A binder to this site on a predicted acetyltransferase from Pseudomonadota has to cover exposed hydrophobic side chains while also satisfying the charged groups beside them, which are costly to bury without partners. The binder here is a nanobody, numbered sequentially along its chain. Nothing was measured: all structures and outcomes come from computational prediction.

Target: MLIAKLAKEHDKSGFDCENEALNRFIRQQASQLLKRHETVIYGAIDNNRLAGFYTLSACQIMQSDDTELLKRQSPHSPIGCVLLGRLAVDKAYKGRRLGADLLLHAMQTAKKLSQMMGLAFVIVDAKDDTAKAFYERFGFVELSQHPLRLCYAIKDIPNF

Starting nanobody: QVQLQESGGGLVQPGGSLRLSCAASGLTLSGGGVSWYRQAPGKERELVATTYVAFGIIQYADSVKGRFTISRDNAKNTVSLQMNSLKPEDTAVYYCNLRRLVRGGLPDYWGQGTQVTVSS

Modelled complex:
Amino acid sequence: MLIAKLAKEHDKSGFDCENEALNRFIRQQASQLLKRHETVIYGAIDNNRLAGFYTLSACQIMQSDDTELLKRQSPHSPIGCVLLGRLAVDKAYKGRRLGADLLLHAMQTAKKLSQMMGLAFVIVDAKDDTAKAFYERFGFVELSQHPLRLCYAIKDIPNF
Amino acid sequence: QVQLQESGGGLVQPGGSLRLSCAASGLTLSGGGVSWYRQAPGKERELVATTYVAFGIIQYADSVKGRFTISRDNAKNTVSLQMNSLKPEDTAVYYCNLRRLVRGGLPDYWGQGTQVTVSS
Repeated sequence: MLIAKLAKEHDKSGFDCENEALNRFIRQQASQLLKRHETVIYGAIDNNRLAGFYTLSACQIMQSDDTELLKRQSPHSPIGCVLLGRLAVDKAYKGRRLGADLLLHAMQTAKKLSQMMGLAFVIVDAKDDTAKAFYERFGFVELSQHPLRLCYAIKDIPNF
Repeated sequence: QVQLQESGGGLVQPGGSLRLSCAASGLTLSGGGVSWYRQAPGKERELVATTYVAFGIIQYADSVKGRFTISRDNAKNTVSLQMNSLKPEDTAVYYCNLRRLVRGGLPDYWGQGTQVTVSS
């Protein structure tokens, strides 16, 4: 299995992660966002079949999103971040730790990007408490003003 | 070349203990997800325990929680599985697995397995 940027030759037609918004995104909506440079998509590819994916985008957070965690000398300046906006695994590939593999690949990618531009955090938006627990297990911490939005400091991403 | 070698299997009475070890050569265990799997005769291979060492994360299958402990020794490049309060249903071949991110790939490395038999 390979993790790479999603390409036209990758088969996503049968992709089903049991979430219709994410299924619709990858099957129908992703091409337009890619054309507008609003996101990039990485896929786990198994013999040309899409087994899972994640998306990365630029975003910002404000110190007001968590005044204790995000305490800065300049409290009104936005904090540049990488948004891991979507993470999905096909139902046929669940129970194989592929979600963790995709998350670790995304964190590795964010660390590399931070060598090219100023990025302080990886941000995730958990869709529910189950997704939140998954990210928290990997050391993500909620923002107090947005309890389903979690962050991980890029400086703390281990070498792996 | 990457090699994983399991050791520590054997025959033990119910309620007994064994300690399995997985030693790696050719690649560090600290850079990946390290797991113990087991396969009983006629059954599918099942996940027993996983550690993502760099993140300090440990997960166990429900059937072994409280009885098994995964640990590692970075200096020896080994991961261990301490198995306490063993039951006959723990009888299986136990496999060490390493999965790493290498240049966008997810290669799996497997050991040859070590037999654990729990029998009175």

In the starting model, the nanobody's CDR2 loop covers the target's Leu104, Met107, Phe138, Pro158 and Phe160. Binder residues Ser35, Tyr37 and Asn97 hydrogen-bond to target Arg97, and CDR3 reaches target Asp101 and the N-terminus. Each variant is compared with its parent, the best design up to that point.

The first variant is L29I/I57V/I58T. Binder Ile57 in CDR2 rests against target Arg137 and Phe138, while Leu29 in CDR1 and Ile58 in CDR2 make no consistent contact. Per the model, these mutations probably enhance recognition of the target, and the variant becomes the parent. Val57 keeps the same partners, and Ile29 and Thr58 stay out of contact. Binder Thr50 now meets target Arg97, and Ala54 reaches Phe160. The loop may settle differently, but no single mutation can be credited.

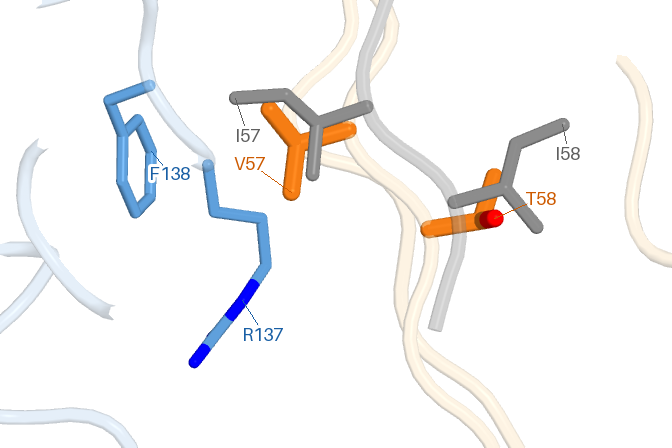
I57V and I58T near target Arg137 and Phe138, with old side chains in gray, new ones in orange and target residues in blue. Here and below, any dashes link polar atoms that lie close in one sampled model; the text counts only contacts that most of the models share.

T50H/N97L/G104Y changes binder Thr50 and Asn97, which respectively touch and hydrogen-bond to target Arg97, and CDR3 Gly104, which grazes target Leu2 and Ile3. For this binder, the combination is predicted to hinder binding severely. No reliable complex emerges. Leucine cannot supply asparagine's side-chain hydrogen bond, although either of the larger residues could also be responsible.

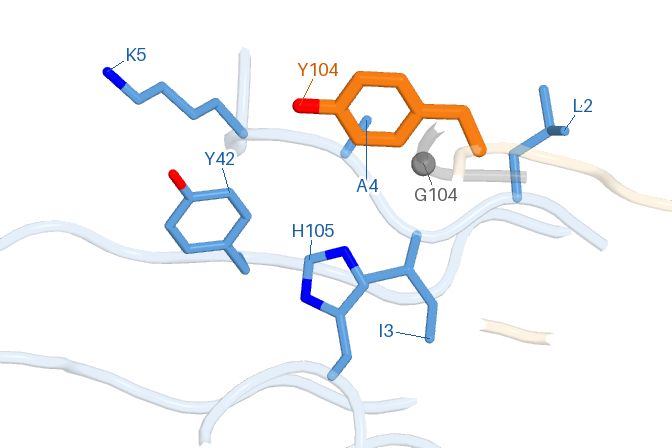
G104Y with target Leu2, Ile3, Tyr42 and His105.

F55T/N97S/D108N alters binder Phe55, which lies against target Leu104, Met107, Phe138, Pro158 and Phe160. It also replaces Asn97 and CDR3 Asp108, the latter only brushing target Arg97. Under these mutations, predicted binding is much worse. The model cannot place the nanobody with confidence, plausibly because both the hydrophobic patch and the arginine lose partners.

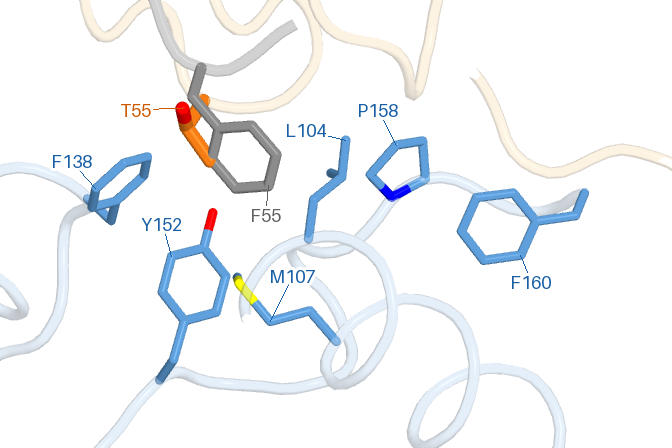
F55T with target Leu104, Met107, Phe138, Pro158 and Phe160.

In Y52V/G105N/L106Y, the original CDR2 Tyr52 contacts target Ala100 and Phe138, and CDR3 Gly105 skims Met1 and Leu2. Binder Leu106 touches target Ile3 and Asp101 and shares a backbone hydrogen bond with Met1. Computed binding strength seems lower than for the parent. The binding geometry is uncertain, so the loss cannot be assigned to either loop.

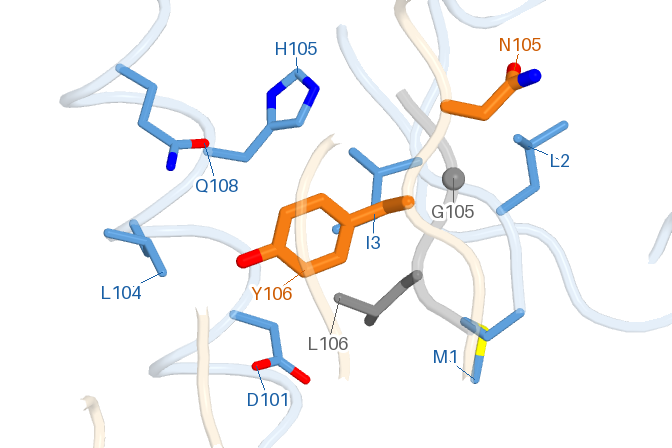
L106Y and G105N with target Met1, Leu2, Ile3 and Asp101.

R99W replaces a CDR3 arginine that forms a salt bridge with target Asp101 and hydrogen-bonds to the Arg96 backbone, despite lying near the like-charged Arg97. Per the model, R99W probably impairs recognition. Trp99 rests on target Arg97, and binder Phe55 gains Tyr152, but the arginine's polar bonds are gone. So are the hydrogen bonds from binder Asn97 and Leu106. These interactions apparently outweigh any relief of charge repulsion.

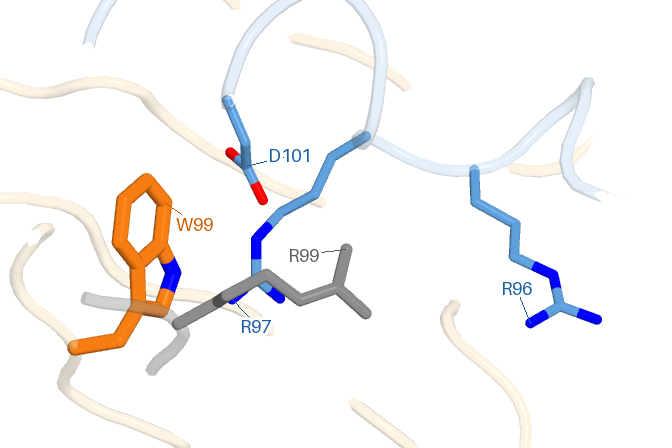
R99W with target Arg96, Arg97 and Asp101.

R99K substitutes the same salt-bridging arginine while keeping its charge. This mutation is expected to hinder binding severely, and it yields no dependable bound arrangement. Together with the tryptophan result, this suggests that charge alone is insufficient. Arginine's longer reach and branched guanidinium may be needed to engage target Asp101 and the Arg96 backbone at once.

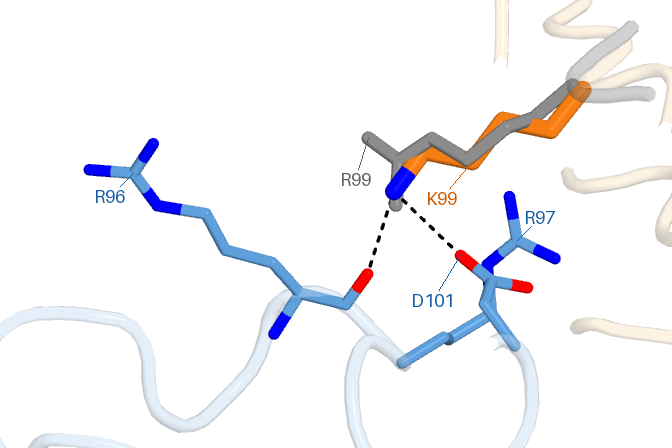
R99K with target Arg96, Arg97 and Asp101.

G105R adds a side chain where the binder's glycine makes only glancing contact with target Met1 and Leu2. Under G105R, modelled binding is better, and the mutation is carried forward. Arg105 lies against target Leu2, while binder Ala54 loses Phe160. No salt bridge appears, so the gain may come from arginine's aliphatic stem covering the leucine.

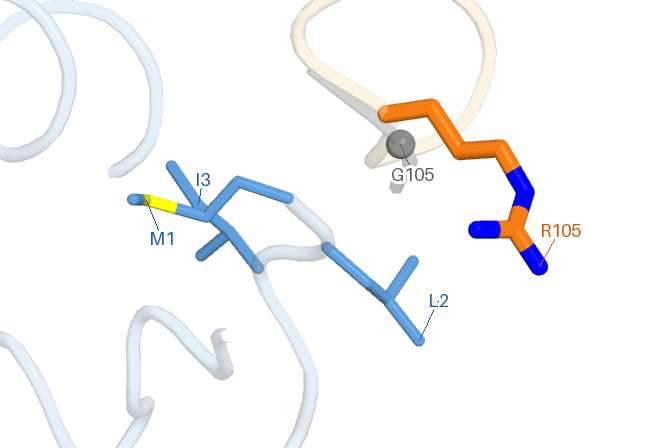
G105R with target Met1, Leu2 and Ile3.

A54M enlarges a CDR2 alanine that sits against target Pro158. Predicted binding strength seems far lower than for the parent. Met54 reaches target Leu104, Met107, Ile157, Pro158 and Phe160, and binder Phe55 gains Leu103. However, Phe55 loses target Pro158, Tyr52 loses Leu104, and Thr50 loses Arg97. The methionine appears to compete for surface that its neighbors already cover.

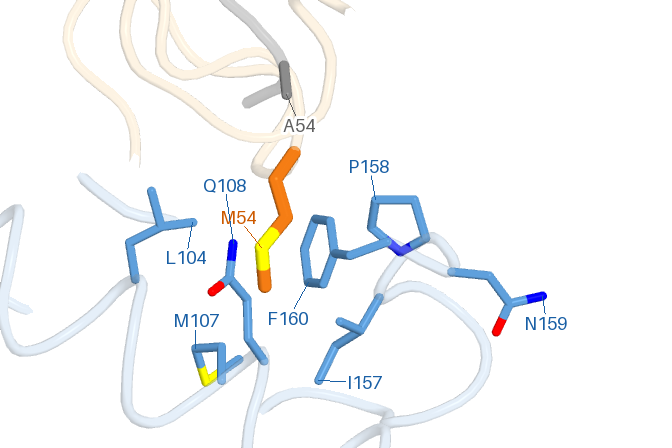
A54M with target Leu104, Met107, Ile157, Pro158 and Phe160.

V57F puts an aromatic ring where the binder's valine meets target Arg137 and Phe138. Per the model, V57F probably impairs recognition. Phe57 keeps both partners and binder Tyr52 gains a hydrogen bond to target Asp101, but framework Leu47 leaves target Arg97. The ring may shift the nanobody slightly, though the contacts do not clearly explain the decline.

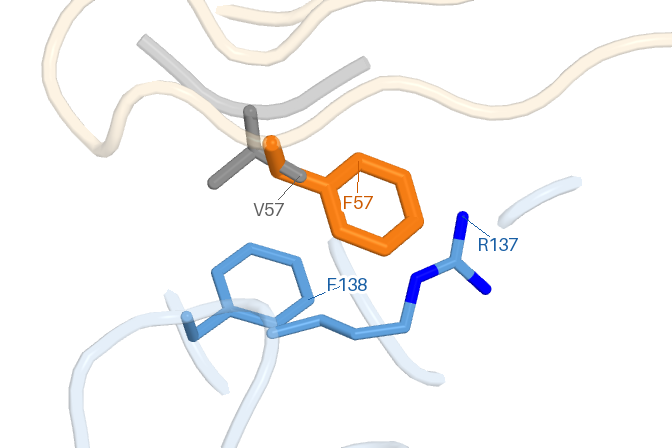
V57F with target Arg137 and Phe138.

Y52F/A54S/R99L changes binder Tyr52, which touches target Ala100, Leu104 and Phe138, along with Ala54 beside Pro158 and the salt-bridging Arg99. The combination is predicted to hinder binding greatly, and the nanobody finds no convincing position. Losing Arg99 could suffice, given the single mutations there, so the two milder changes cannot be judged.

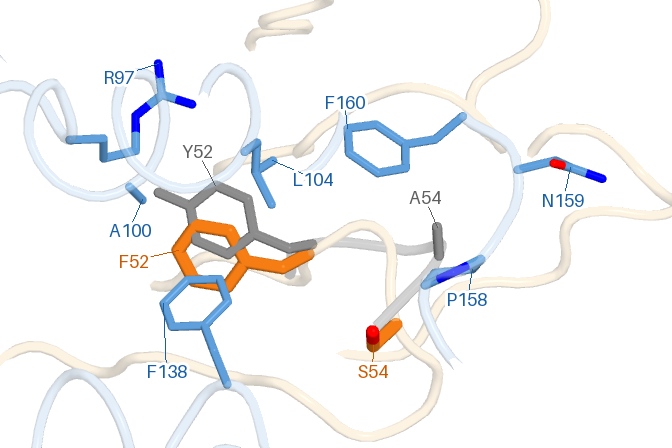
Y52F and A54S laid onto the parent's pose, with target Ala100, Leu104, Phe138 and Pro158.

S30F/S35D/L106N replaces CDR1 Ser30, which grazes target Phe160, and CDR1 Ser35, which hydrogen-bonds to Arg97. It also replaces Leu106, which lies against target Met1, Ile3 and Asp101. Under these mutations, computed binding is much worse, with no trustworthy complex. Aspartate might complement the arginine, but any benefit could be masked by the bulk at position 30 or the lost hydrophobic contact at 106.

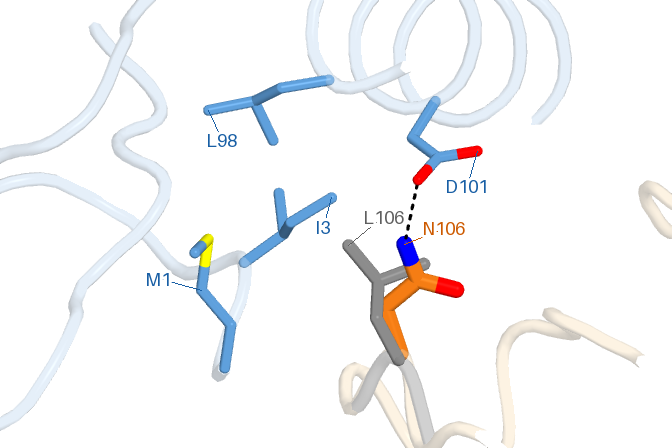
L106N with target Met1, Ile3, Leu98 and Asp101.

A54W returns to the binder alanine beside target Pro158. Modelled binding strength seems far below the parent's. Trp54 spreads over target Leu104, Met107, Gln108, Ile157, Pro158 and Phe160, while binder Phe55 loses Pro158 and Phe160 and picks up Tyr152. As with methionine, a large side chain appears to displace Phe55, so broader contact at one position need not improve the interface.

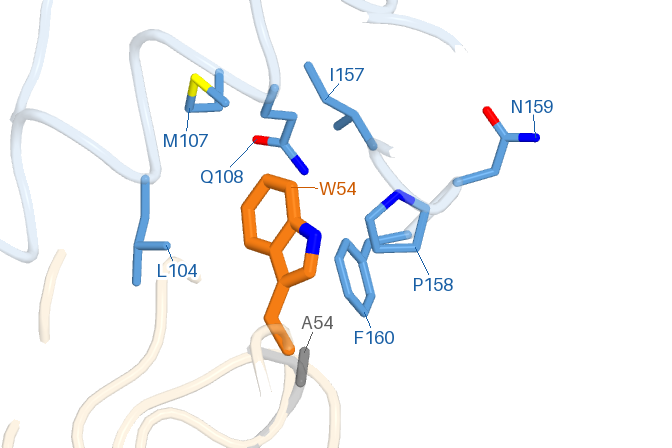
A54W with target Leu104, Met107, Gln108, Pro158 and Phe160.

S35F/Y52V/L101N changes binder Ser35, bonded to target Arg97, Tyr52 on the hydrophobic patch, and CDR3 Leu101, which touches target His105. Per the model, the combination probably impairs recognition severely. Phe35 lies against Arg97, but that arginine loses its hydrogen bonds to binder positions 35, 37 and 97 and its contact with Leu47. Val52 keeps target Leu104 and Phe138 but not Ala100, and Asn101 only skims His105 and Gln108. Small gains by binder Ala54 and Phe55 do not compensate. Disruption around the arginine is a likely contributor, though it is not tested alone.

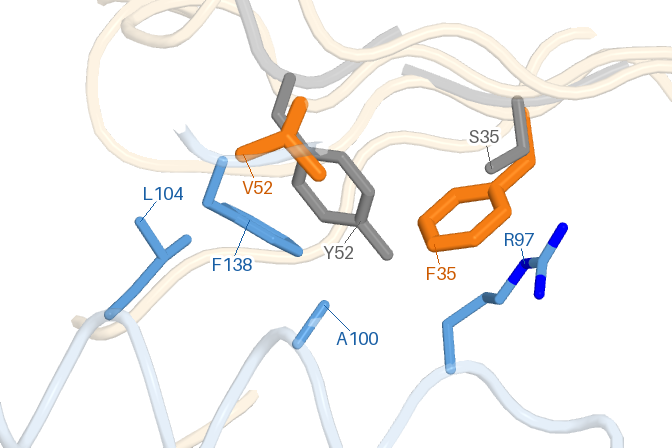
Y52V and S35F with target Arg97, Ala100, Leu104 and Phe138.

V57I restores the starting residue where the binder's valine contacts target Arg137 and Phe138. For this binder, V57I is predicted to be roughly binding-neutral, and the parent keeps valine. Ile57 has the same partners. Either branched side chain seems to fit, which hints that the first variant's gain came from position 29 or 58.

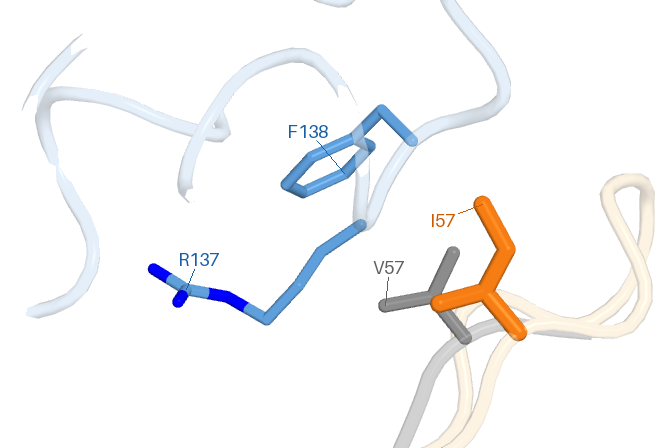
V57I with target Arg137 and Phe138.

F55S removes the binder ring that spans target Leu104, Met107, Phe138, Pro158 and Phe160. Under F55S, predicted binding is far worse, and no well-defined complex remains. This single mutation isolates position 55, where a small polar side chain presumably leaves the hydrophobic patch uncovered.

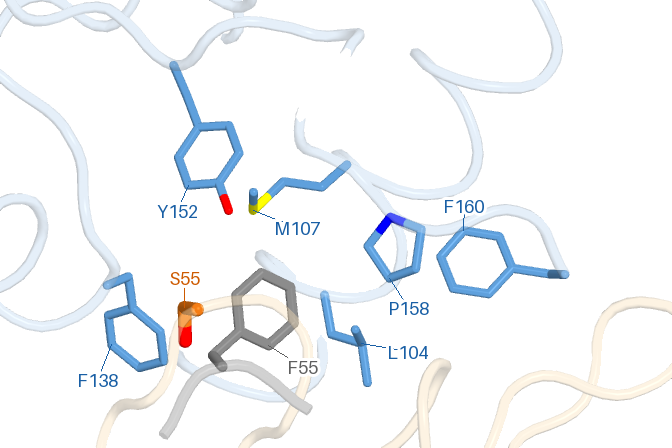
F55S with target Leu104, Met107, Phe138, Pro158 and Phe160.

F55I/R99Y/R105F replaces that same ring, the arginine paired with target Asp101, and the arginine resting on target Leu2. Computed binding strength seems much lower than for the parent, and the model settles on no credible placement. Positions 55 and 99 are each sensitive alone, so the result says little about Phe105 or whether isoleucine could serve at 55.

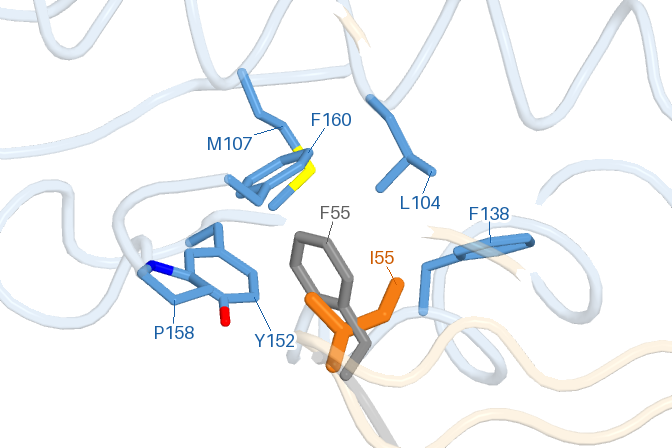
F55I with target Leu104, Met107, Phe138, Pro158 and Phe160.

R100G removes a CDR3 side chain that has no persistent contact with the target. Per the model, R100G probably enhances recognition, and it is retained. Gly100 makes no steady contact either, so direct interactions do not explain the gain. Glycine may let the loop adopt a more suitable backbone shape, or it may help by removing positive charge.

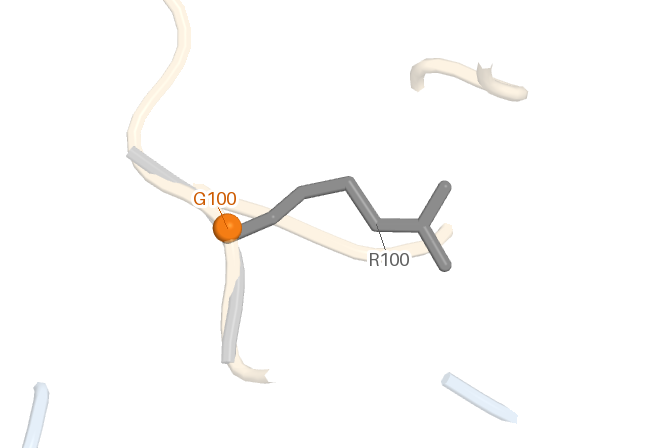
R100G, with no target residue close enough to be drawn.

The best design carries L29I/I57V/I58T/R100G/G105R. It is predicted to bind far better than the starting nanobody, and its interface is modelled with confidence. It keeps the original hydrogen bonds and salt bridge, and it adds a backbone hydrogen bond between binder Gly104 and target Ile3.

Final nanobody: QVQLQESGGGLVQPGGSLRLSCAASGLTISGGGVSWYRQAPGKERELVATTYVAFGVTQYADSVKGRFTISRDNAKNTVSLQMNSLKPEDTAVYYCNLRGLVRGRLPDYWGQGTQVTVSS

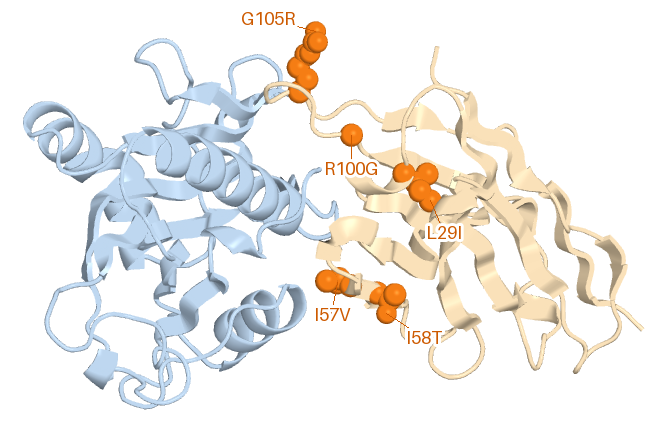
The final complex, with the target in pale blue, the binder in pale orange and side chains that differ from the start as orange spheres.

Against this target, the predictions most clearly favor phenylalanine at binder position 55, covering the patch around target Leu104 and Phe160, and arginine at 99, pairing with Asp101 and the Arg96 backbone. They favor a small alanine at 54 and valine or isoleucine at 57. Near the target's N-terminus, arginine is preferred to glycine at 105, while the non-contacting position 100 does better with glycine. The results also support keeping binder Ser35, Tyr37 and Asn97 as hydrogen-bond partners for target Arg97, and Tyr52, Leu101 and Leu106 for packing, although none is mutated alone. The changes to avoid are bulk at 54, phenylalanine at 57, a small polar residue at 55, and replacement of Arg99, even by lysine.